Review of a nanobody designed against adenosylcobinamide kinase

The starting design was a nanobody (VHH) modelled against adenosylcobinamide kinase from Lachnospiraceae, possibly a single domain of that protein. All structures here were computed, so every effect on binding is a prediction and none is a measurement. Residues are numbered sequentially along each chain, without an antibody numbering scheme.

Target sequence: MQLYIGGYAQGKLAYVQEKLKGQEVPVVNDLHLWVKQLLQEGKPAEEIVLQYYKEHPDCIFICDEIGNGIVPMEKQEREYRERVGRLLIRLAEEAETVERIICGMGQKIK

Starting nanobody: DVQLVESGGGLVQPGGSLRLSCAASESPLSVWNTAWYRQGPGEQRELVAVIYPGGTTVYADSVKGRFTISRDNAKNMVYLLMSNLRPEDTAVYYCNRGGIAPWGQGTQVTVSS

Predicted complex (target, then binder):
């Protein structure tokens, strides 16, 4: 699997689309929003995302880095940031490539 | 490169309802996140609603509680049920696989008295 991360509005989707150029690979864009909604519904978000990866080992995840910046005062937002961060660590362990997108440019981490 | 095909747009009065349809011919929509976007005159395309693999849905704040995205896996269709429509919902609506090109022609929704 491939993992693309970066801050809000850093051009992650455009970067991934250009790199793929018509390949038919499953892409889950805005992974952080999927996790947020699963957590709000009381579901096992990490298990659900990892099960999707097991079913689609060639998939691409695109996710905002939401653990950077000012720590939220609300407990639920702090937990959300922690849960996304832990999931990204887990996905990065499994990924063949990990790239961070900064100002539309890719930085290969793995 | 499978382009999704939008339909179901039209002219409707404020407070009315429409159901938009999104069809794919080849790949199962259940594999990707499928999303509705809209673009008003002179505006950028904005996210309206997303349905993820497994059926999880996410909505923009401006449409939450009024719009419902759903998927019929047997028909390989995604729908957007729009209720309590307002003039500011006037736009061309696009269905897409998470924002990835190519984009369809869209379907025009006009909310006017």
């Amino acid at each position: 699997m491939q993992l693309y991360i970066g801050g809000y509005a850093q051009g992650k989707l455009a970067y991934v689309q250009e790199k793929l150029k018509g390949q038919e690979v499953p892409v889950v864009n805005d992974l952080h929003l999927w996790v947020k909604q699963l957590l709000q519904e009381g579901k096992p978000a990490e298990e659900i995302v990892l099960q999707y990866y097991k079913e689609h080992p060639d998939c691409i995840f695109i996710c905002d880095e939401i653990g950077n910046g000012i720590v939220p005062m609300e407990k639920q937002e702090r937990e959300y940031r922690e849960r996304v961060g832990r999931l990204l660590i887990r996905l990065a362990e499994e990924a063949e490539t990990v790239e961070r997108i900064i100002c539309g440019m890719g930085q290969k981490i793995k | 490169d499978v382009q999704l095909v939008e339909s179901g747009g039209g002219l409707v009065q404020p407070g009315g309802s429409l159901r938009l349809s999104c069809a794919a011919s080849e790949s199962p929509l259940s594999v990707w996140n499928t999303a509705w976007y809209r673009q008003g005159p002179g505006e950028q395309r904005e996210l309206v609603a997303v349905i993820y693999p497994g059926g999880t849905t996410v909505y923009a704040d401006s449409v939450k509680g009024r719009f419902t995205i759903s998927r019929d896996n047997a028909k390989n269709m995604v729908y957007l049920l729009m209720s309590n429509l307002r003039p500011e919902d006037t736009a061309v609506y696009y269905c897409n696989r998470g924002g990835i090109a190519p984009w369809g022609q869209g379907t025009q929704v006009t909310v006017s008295s």

The binder sat with CDR1 along a short target strand and the loop leading into it. Its Val31 lay against target Pro26 and His56, Trp32 covered Pro26 and Val27, and Asn33 hydrogen-bonded to the backbone of Asn29. In CDR2, binder Tyr52, Pro53 and Thr56 gathered around the target's helical Trp34, while Val58 met Gln37. In CDR3, Ile100 rested on target Leu13, Gln17 and Val27, and Arg97 formed a salt bridge with Glu24. Each candidate was compared with the parent sequence, meaning the best design up to that point.

With W32Y in CDR1, the binder was predicted to bind about as well as before. Tryptophan had covered target Pro26 and Val27, whereas the smaller tyrosine only grazed Val27. That packing apparently counted for little in this setting, and the parent sequence was kept.

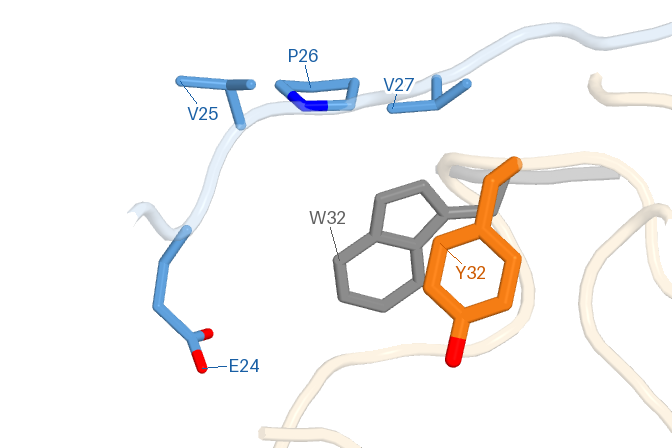
W32Y beside target Val25, Pro26 and Val27, with the old side chain gray, the new one orange and target residues blue. In every panel, a dashed line is a polar contact in that particular model; the discussion ignores those that don't recur across predictions.

For Y52F in CDR2, the predicted outcome was a gain of affinity. The binder's tyrosine had touched target Val28 and Trp34 and hydrogen-bonded to the backbone of Asp30. Phenylalanine gave up that bond and settled against Asp30, Leu33 and Trp34, suggesting that this largely greasy site suited a plain ring better. Binder Asn33 also reached Val28, although Thr56 lost Leu38. Y52F was carried forward.

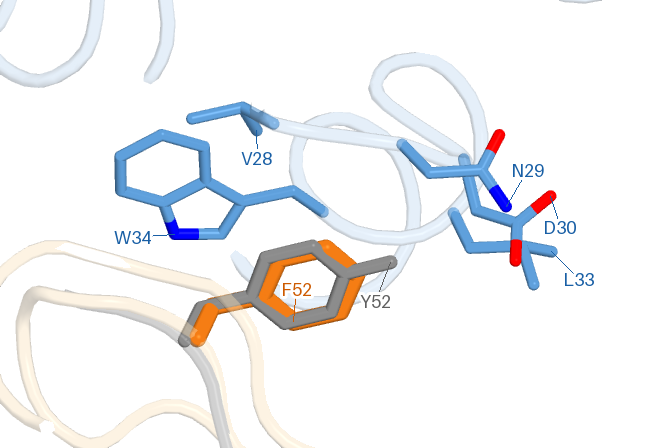
Y52F among target Val28, Asp30, Leu33 and Trp34.

The N33E/F52R candidate was classed as strongly affinity-reducing in the prediction. No reliable pose emerged to replace the parent's, in which Asn33 bonded to the target strand and Phe52 leaned on Leu33 and Trp34. Placing charges at these close-fitting sites was plausibly costly, but the two edits could not be separated.

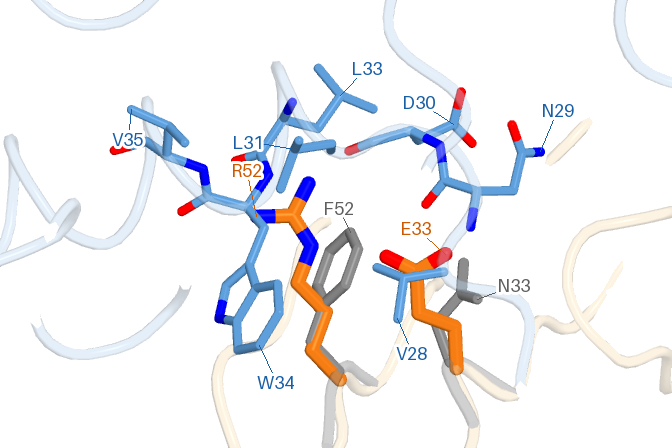
N33E/F52R laid onto the parent's pose, near target Asn29, Asp30, Leu33 and Trp34.

Against the parent sequence, N33Y/F52L was computed to be far worse. It too could not be placed with confidence. Tyrosine may have been too bulky beside target Val28 and Asn29, or leucine a poor substitute for a flat ring against Trp34.

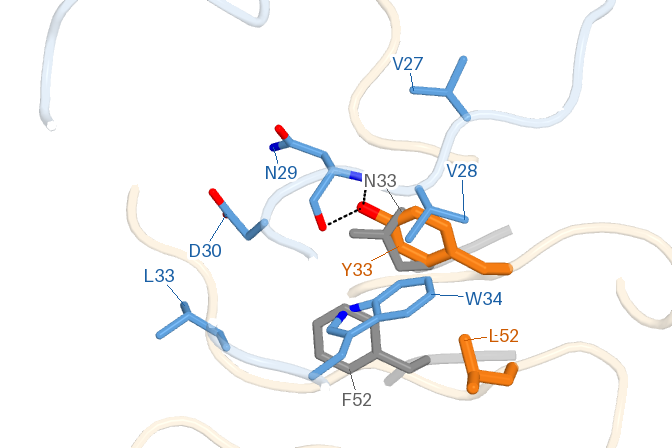
N33Y/F52L near target Val28, Asn29, Leu33 and Trp34.

Predicted affinity with P53V, in CDR2, was severely compromised. Proline had touched target Trp34 and Tyr52, but valine kept only Tyr52, and binder Trp32 lost its hold on Pro26. Proline's ring restrains the backbone, so it probably shaped the loop as well as fitting against the aromatic residues.

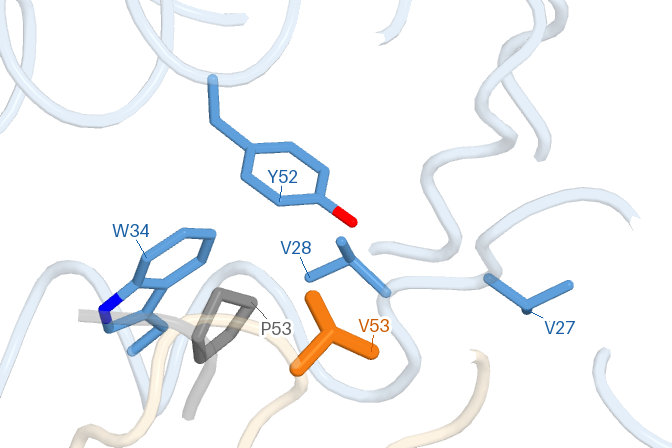
P53V beside target Trp34 and Tyr52.

Next to the parent sequence, the V58M variant was expected to bind worse. The longer side chain at this CDR2 position traded target Gln37 for Leu33, and binder Phe52 lost contact with Asp30. Flexible methionine may have disturbed the neighboring ring where compact valine had not.

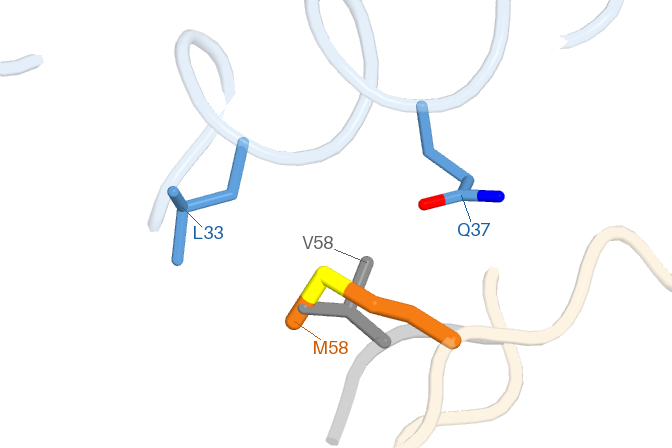
V58M beside target Leu33 and Gln37.

With N33D/F52Y, the modelled binder held the target less avidly. Aspartate kept asparagine's contacts, while tyrosine left target Leu33 for Val28 and bonded to the backbone of Asn29 and Asp30. New hydrogen bonds also joined binder Ser27 to target Glu24 and binder Ile100 to target Gln17, yet they did not compensate. Restoring tyrosine undid an earlier gain, so aspartate's own effect remained unclear.

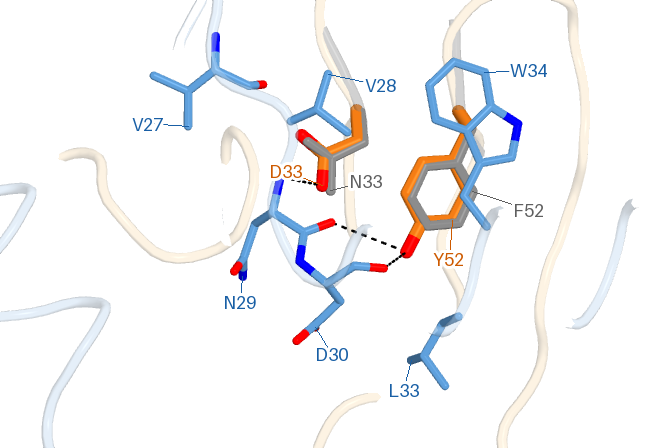
N33D/F52Y near target Val28, Asn29, Asp30 and Trp34.

For F52Q, the prediction was a large loss of affinity. The model found no dependable pose once the ring against target Asp30, Leu33 and Trp34 was gone. This single edit suggested that a flexible polar side chain could not replace the aromatic surface.

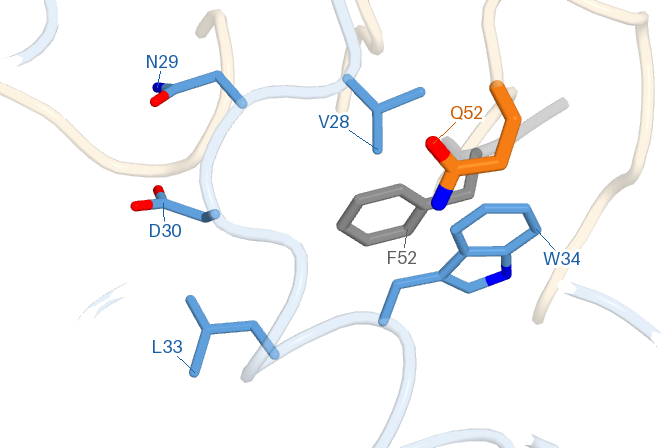
F52Q near target Asp30, Leu33 and Trp34.

The V31Y/P53G candidate fell into the strongly affinity-reducing class of predictions. Its placement was uncertain. Tyrosine added bulk where valine had fitted against target Pro26 and His56, and glycine removed the rigid ring that met Trp34 and Tyr52. Either could have been responsible.

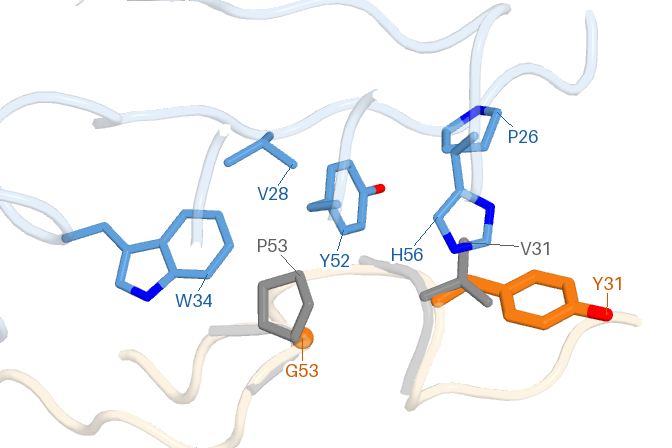
V31Y/P53G laid onto the parent's pose, near target Pro26, Trp34, Tyr52 and His56.

Compared with the parent sequence, G54F in CDR2 was computed to be better. Glycine had scarcely reached target Trp34. Phenylalanine contacted it and extended to Ile48, Tyr52 and Glu55 on another helix, while binder Thr56 regained Leu38. Covering this unused, mostly hydrophobic surface probably explained the gain, and G54F joined the parent sequence.

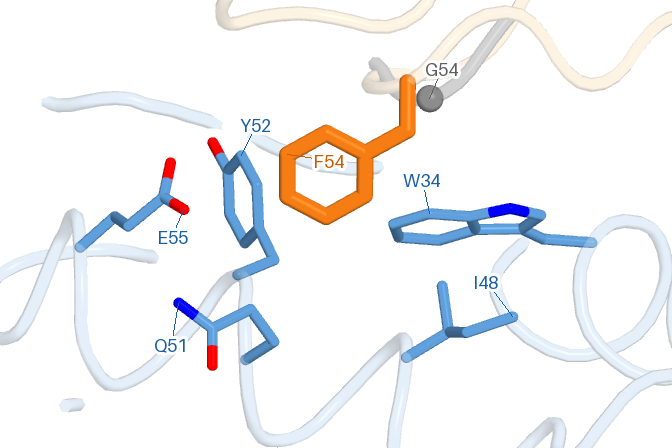
G54F among target Trp34, Ile48, Tyr52 and Glu55.

The predicted affinity of V31K was badly compromised. In CDR1, valine had rested on target His56, with its backbone bonded to target Tyr52, but lysine yielded no trustworthy pose. A long, charged side chain seemed ill suited to this spot.

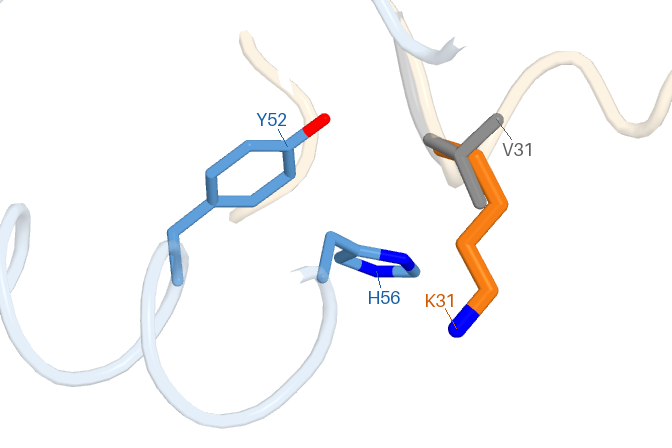
V31K laid onto the parent's pose, beside target Tyr52 and His56.

Beside the parent sequence, the T56S variant was expected to bind far worse. This CDR2 threonine had hydrogen-bonded to target Trp34 and nestled against Trp34, Gln37 and Leu38, and serine left the pose unresolved. Serine retains the hydroxyl, so the missing methyl group probably mattered, either for packing or for orienting that bond.

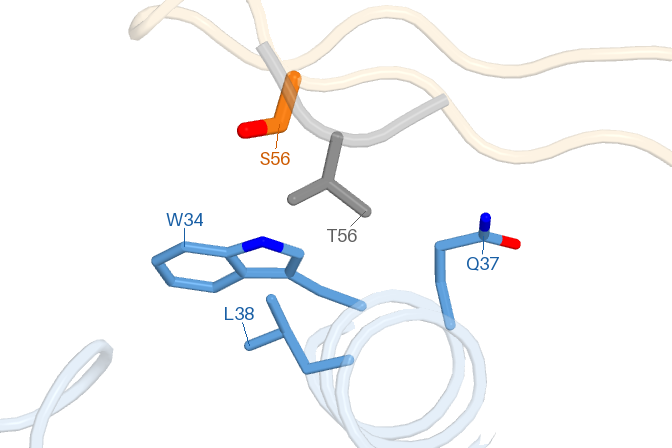
T56S near target Trp34, Gln37 and Leu38.

With N33S in CDR1, the binder was predicted to bind more avidly. Serine kept the hydrogen bond to the backbone of target Asn29, touched Val28 and added a backbone-to-backbone bond with Val27. Binder Pro53, Val58 and Ile100 picked up target Val28, Leu33 and Val16, respectively, although Gly98 lost its bond to Asn29. The smaller residue likely let the binder sit closer to the strand. N33S was retained.

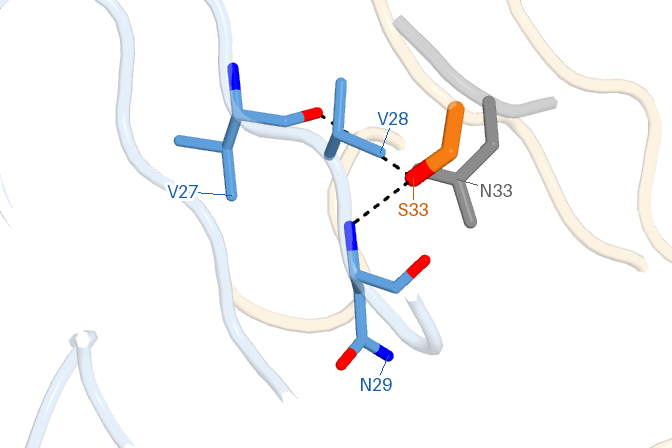
N33S along target Val27, Val28 and Asn29.

For S33R/F54L, the computed outcome was a steep loss of affinity. Arginine still bonded to target Asn29 and added a salt bridge with Asp30, but lost the backbone pairing with Val27. The contacts recently gained by binder Pro53, Val58 and Ile100 also disappeared. Leucine only brushed target Ile48, where phenylalanine had spanned Ile48, Tyr52 and Glu55. Whichever edit cost more, the salt bridge did not make up for it.

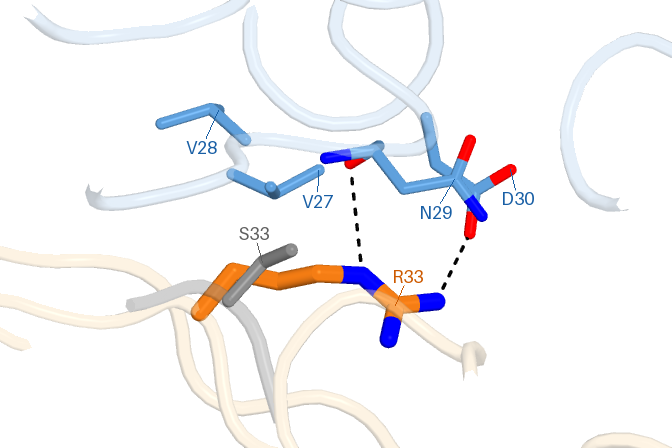
S33R, from the S33R/F54L candidate, beside target Val27, Val28, Asn29 and Asp30.

T56S, tried on the parent sequence that now carried Ser33, was classed as strongly affinity-reducing by prediction. This time a pose was available, and serine hardly touched target Trp34, losing the hydrogen bond and the contacts with Gln37 and Leu38. Binder Phe54 also lost Glu55, and Ile100 lost Val16. This supported the inference that threonine's methyl group helped seat the loop.

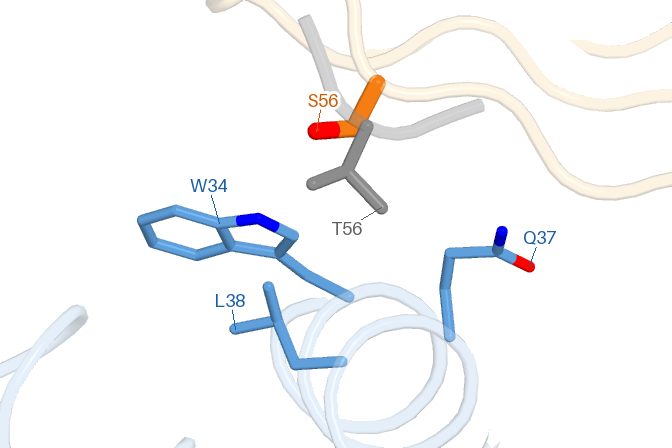
T56S on the Ser33 parent, near target Trp34, Gln37 and Leu38.

Relative to the parent sequence, A101T in CDR3 was modelled as far worse. Alanine had made only marginal contact with target Gln17, yet threonine gave no convincing pose. The contacts did not explain so large an effect, though a branched side chain might have distorted the loop beside binder Ile100.

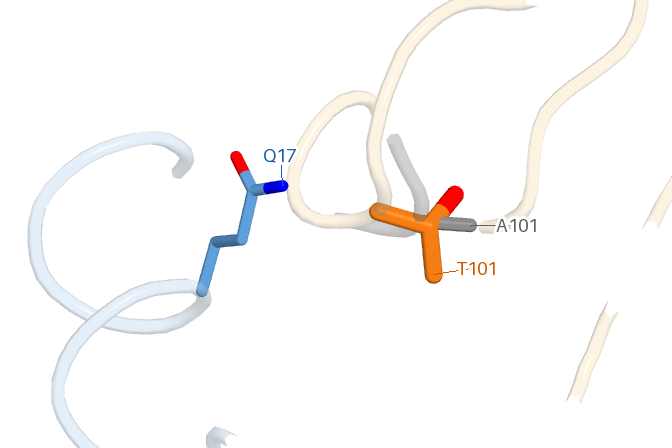
A101T laid onto the parent's pose, beside target Gln17.

Predicted affinity for W32Y/T57Q was improved. Tyrosine preserved tryptophan's contacts with target Val25, Pro26 and Val27 and added a hydrogen bond to the backbone of Val25. At CDR2 position 57, both threonine and glutamine merely skimmed target Gln37. The new bond offered a possible explanation, but W32Y alone had been neutral in the starting design and T57Q was never tried alone, so neither could take the credit. Both were kept.

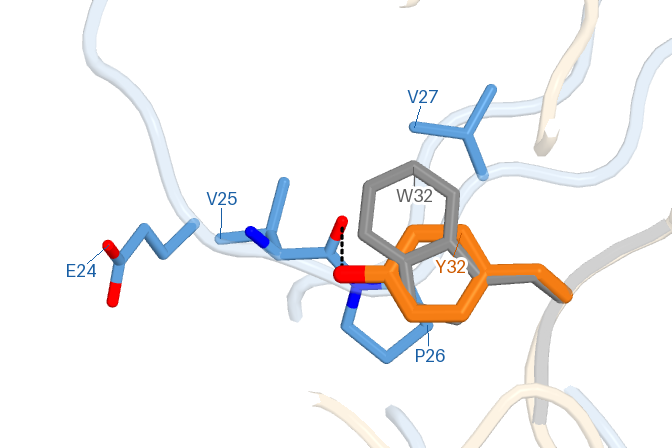
W32Y, from the W32Y/T57Q candidate, beside target Val25, Pro26 and Val27.

The best design overall carried W32Y/N33S/Y52F/G54F/T57Q. It was predicted to bind far better than the starting design, with a confidently modelled interface.

Final nanobody: DVQLVESGGGLVQPGGSLRLSCAASESPLSVYSTAWYRQGPGEQRELVAVIFPFGTQVYADSVKGRFTISRDNAKNMVYLLMSNLRPEDTAVYYCNRGGIAPWGQGTQVTVSS

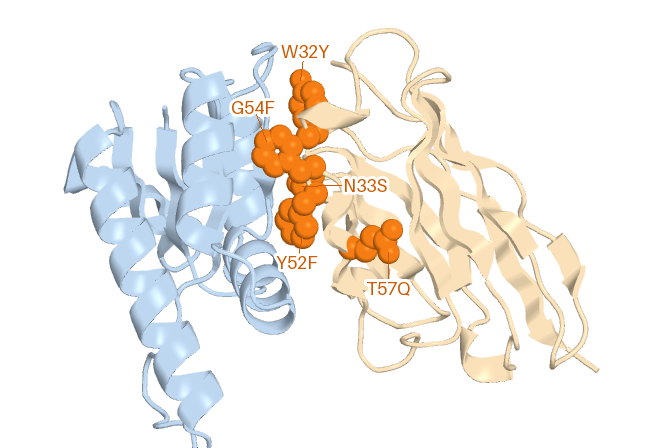
The whole final complex, with the target pale blue, the binder pale orange and side chains that differ from the start shown as orange spheres.

Taken together, the predictions favored a close, mostly hydrophobic fit around target Trp34, alongside backbone hydrogen bonds to the Val27 to Asn29 strand. In the binder's CDR2, that meant phenylalanine at 52 against target Leu33 and Trp34, rigid proline at 53, and another phenylalanine at 54 covering target Ile48 and Tyr52. Position 56 favored threonine, with both its hydroxyl and its methyl, and 58 favored compact valine. In CDR1, the preferences were valine at 31, an aromatic ring at 32 over target Pro26, and small, polar serine at 33. In CDR3, Ile100 lay against the target helix from Leu13 to Leu20 but was never varied, and its neighbor at 101 was best left as alanine.

The predictions argued against lysine at binder position 31, glutamine at 52, replacing Pro53, trimming Thr56, and enlarging Val58 or Ala101. Bulky or charged residues at 33 also looked unpromising, although they were tried only with other edits. Extra hydrogen bonds or a salt bridge did not rescue candidates that gave up the close packing.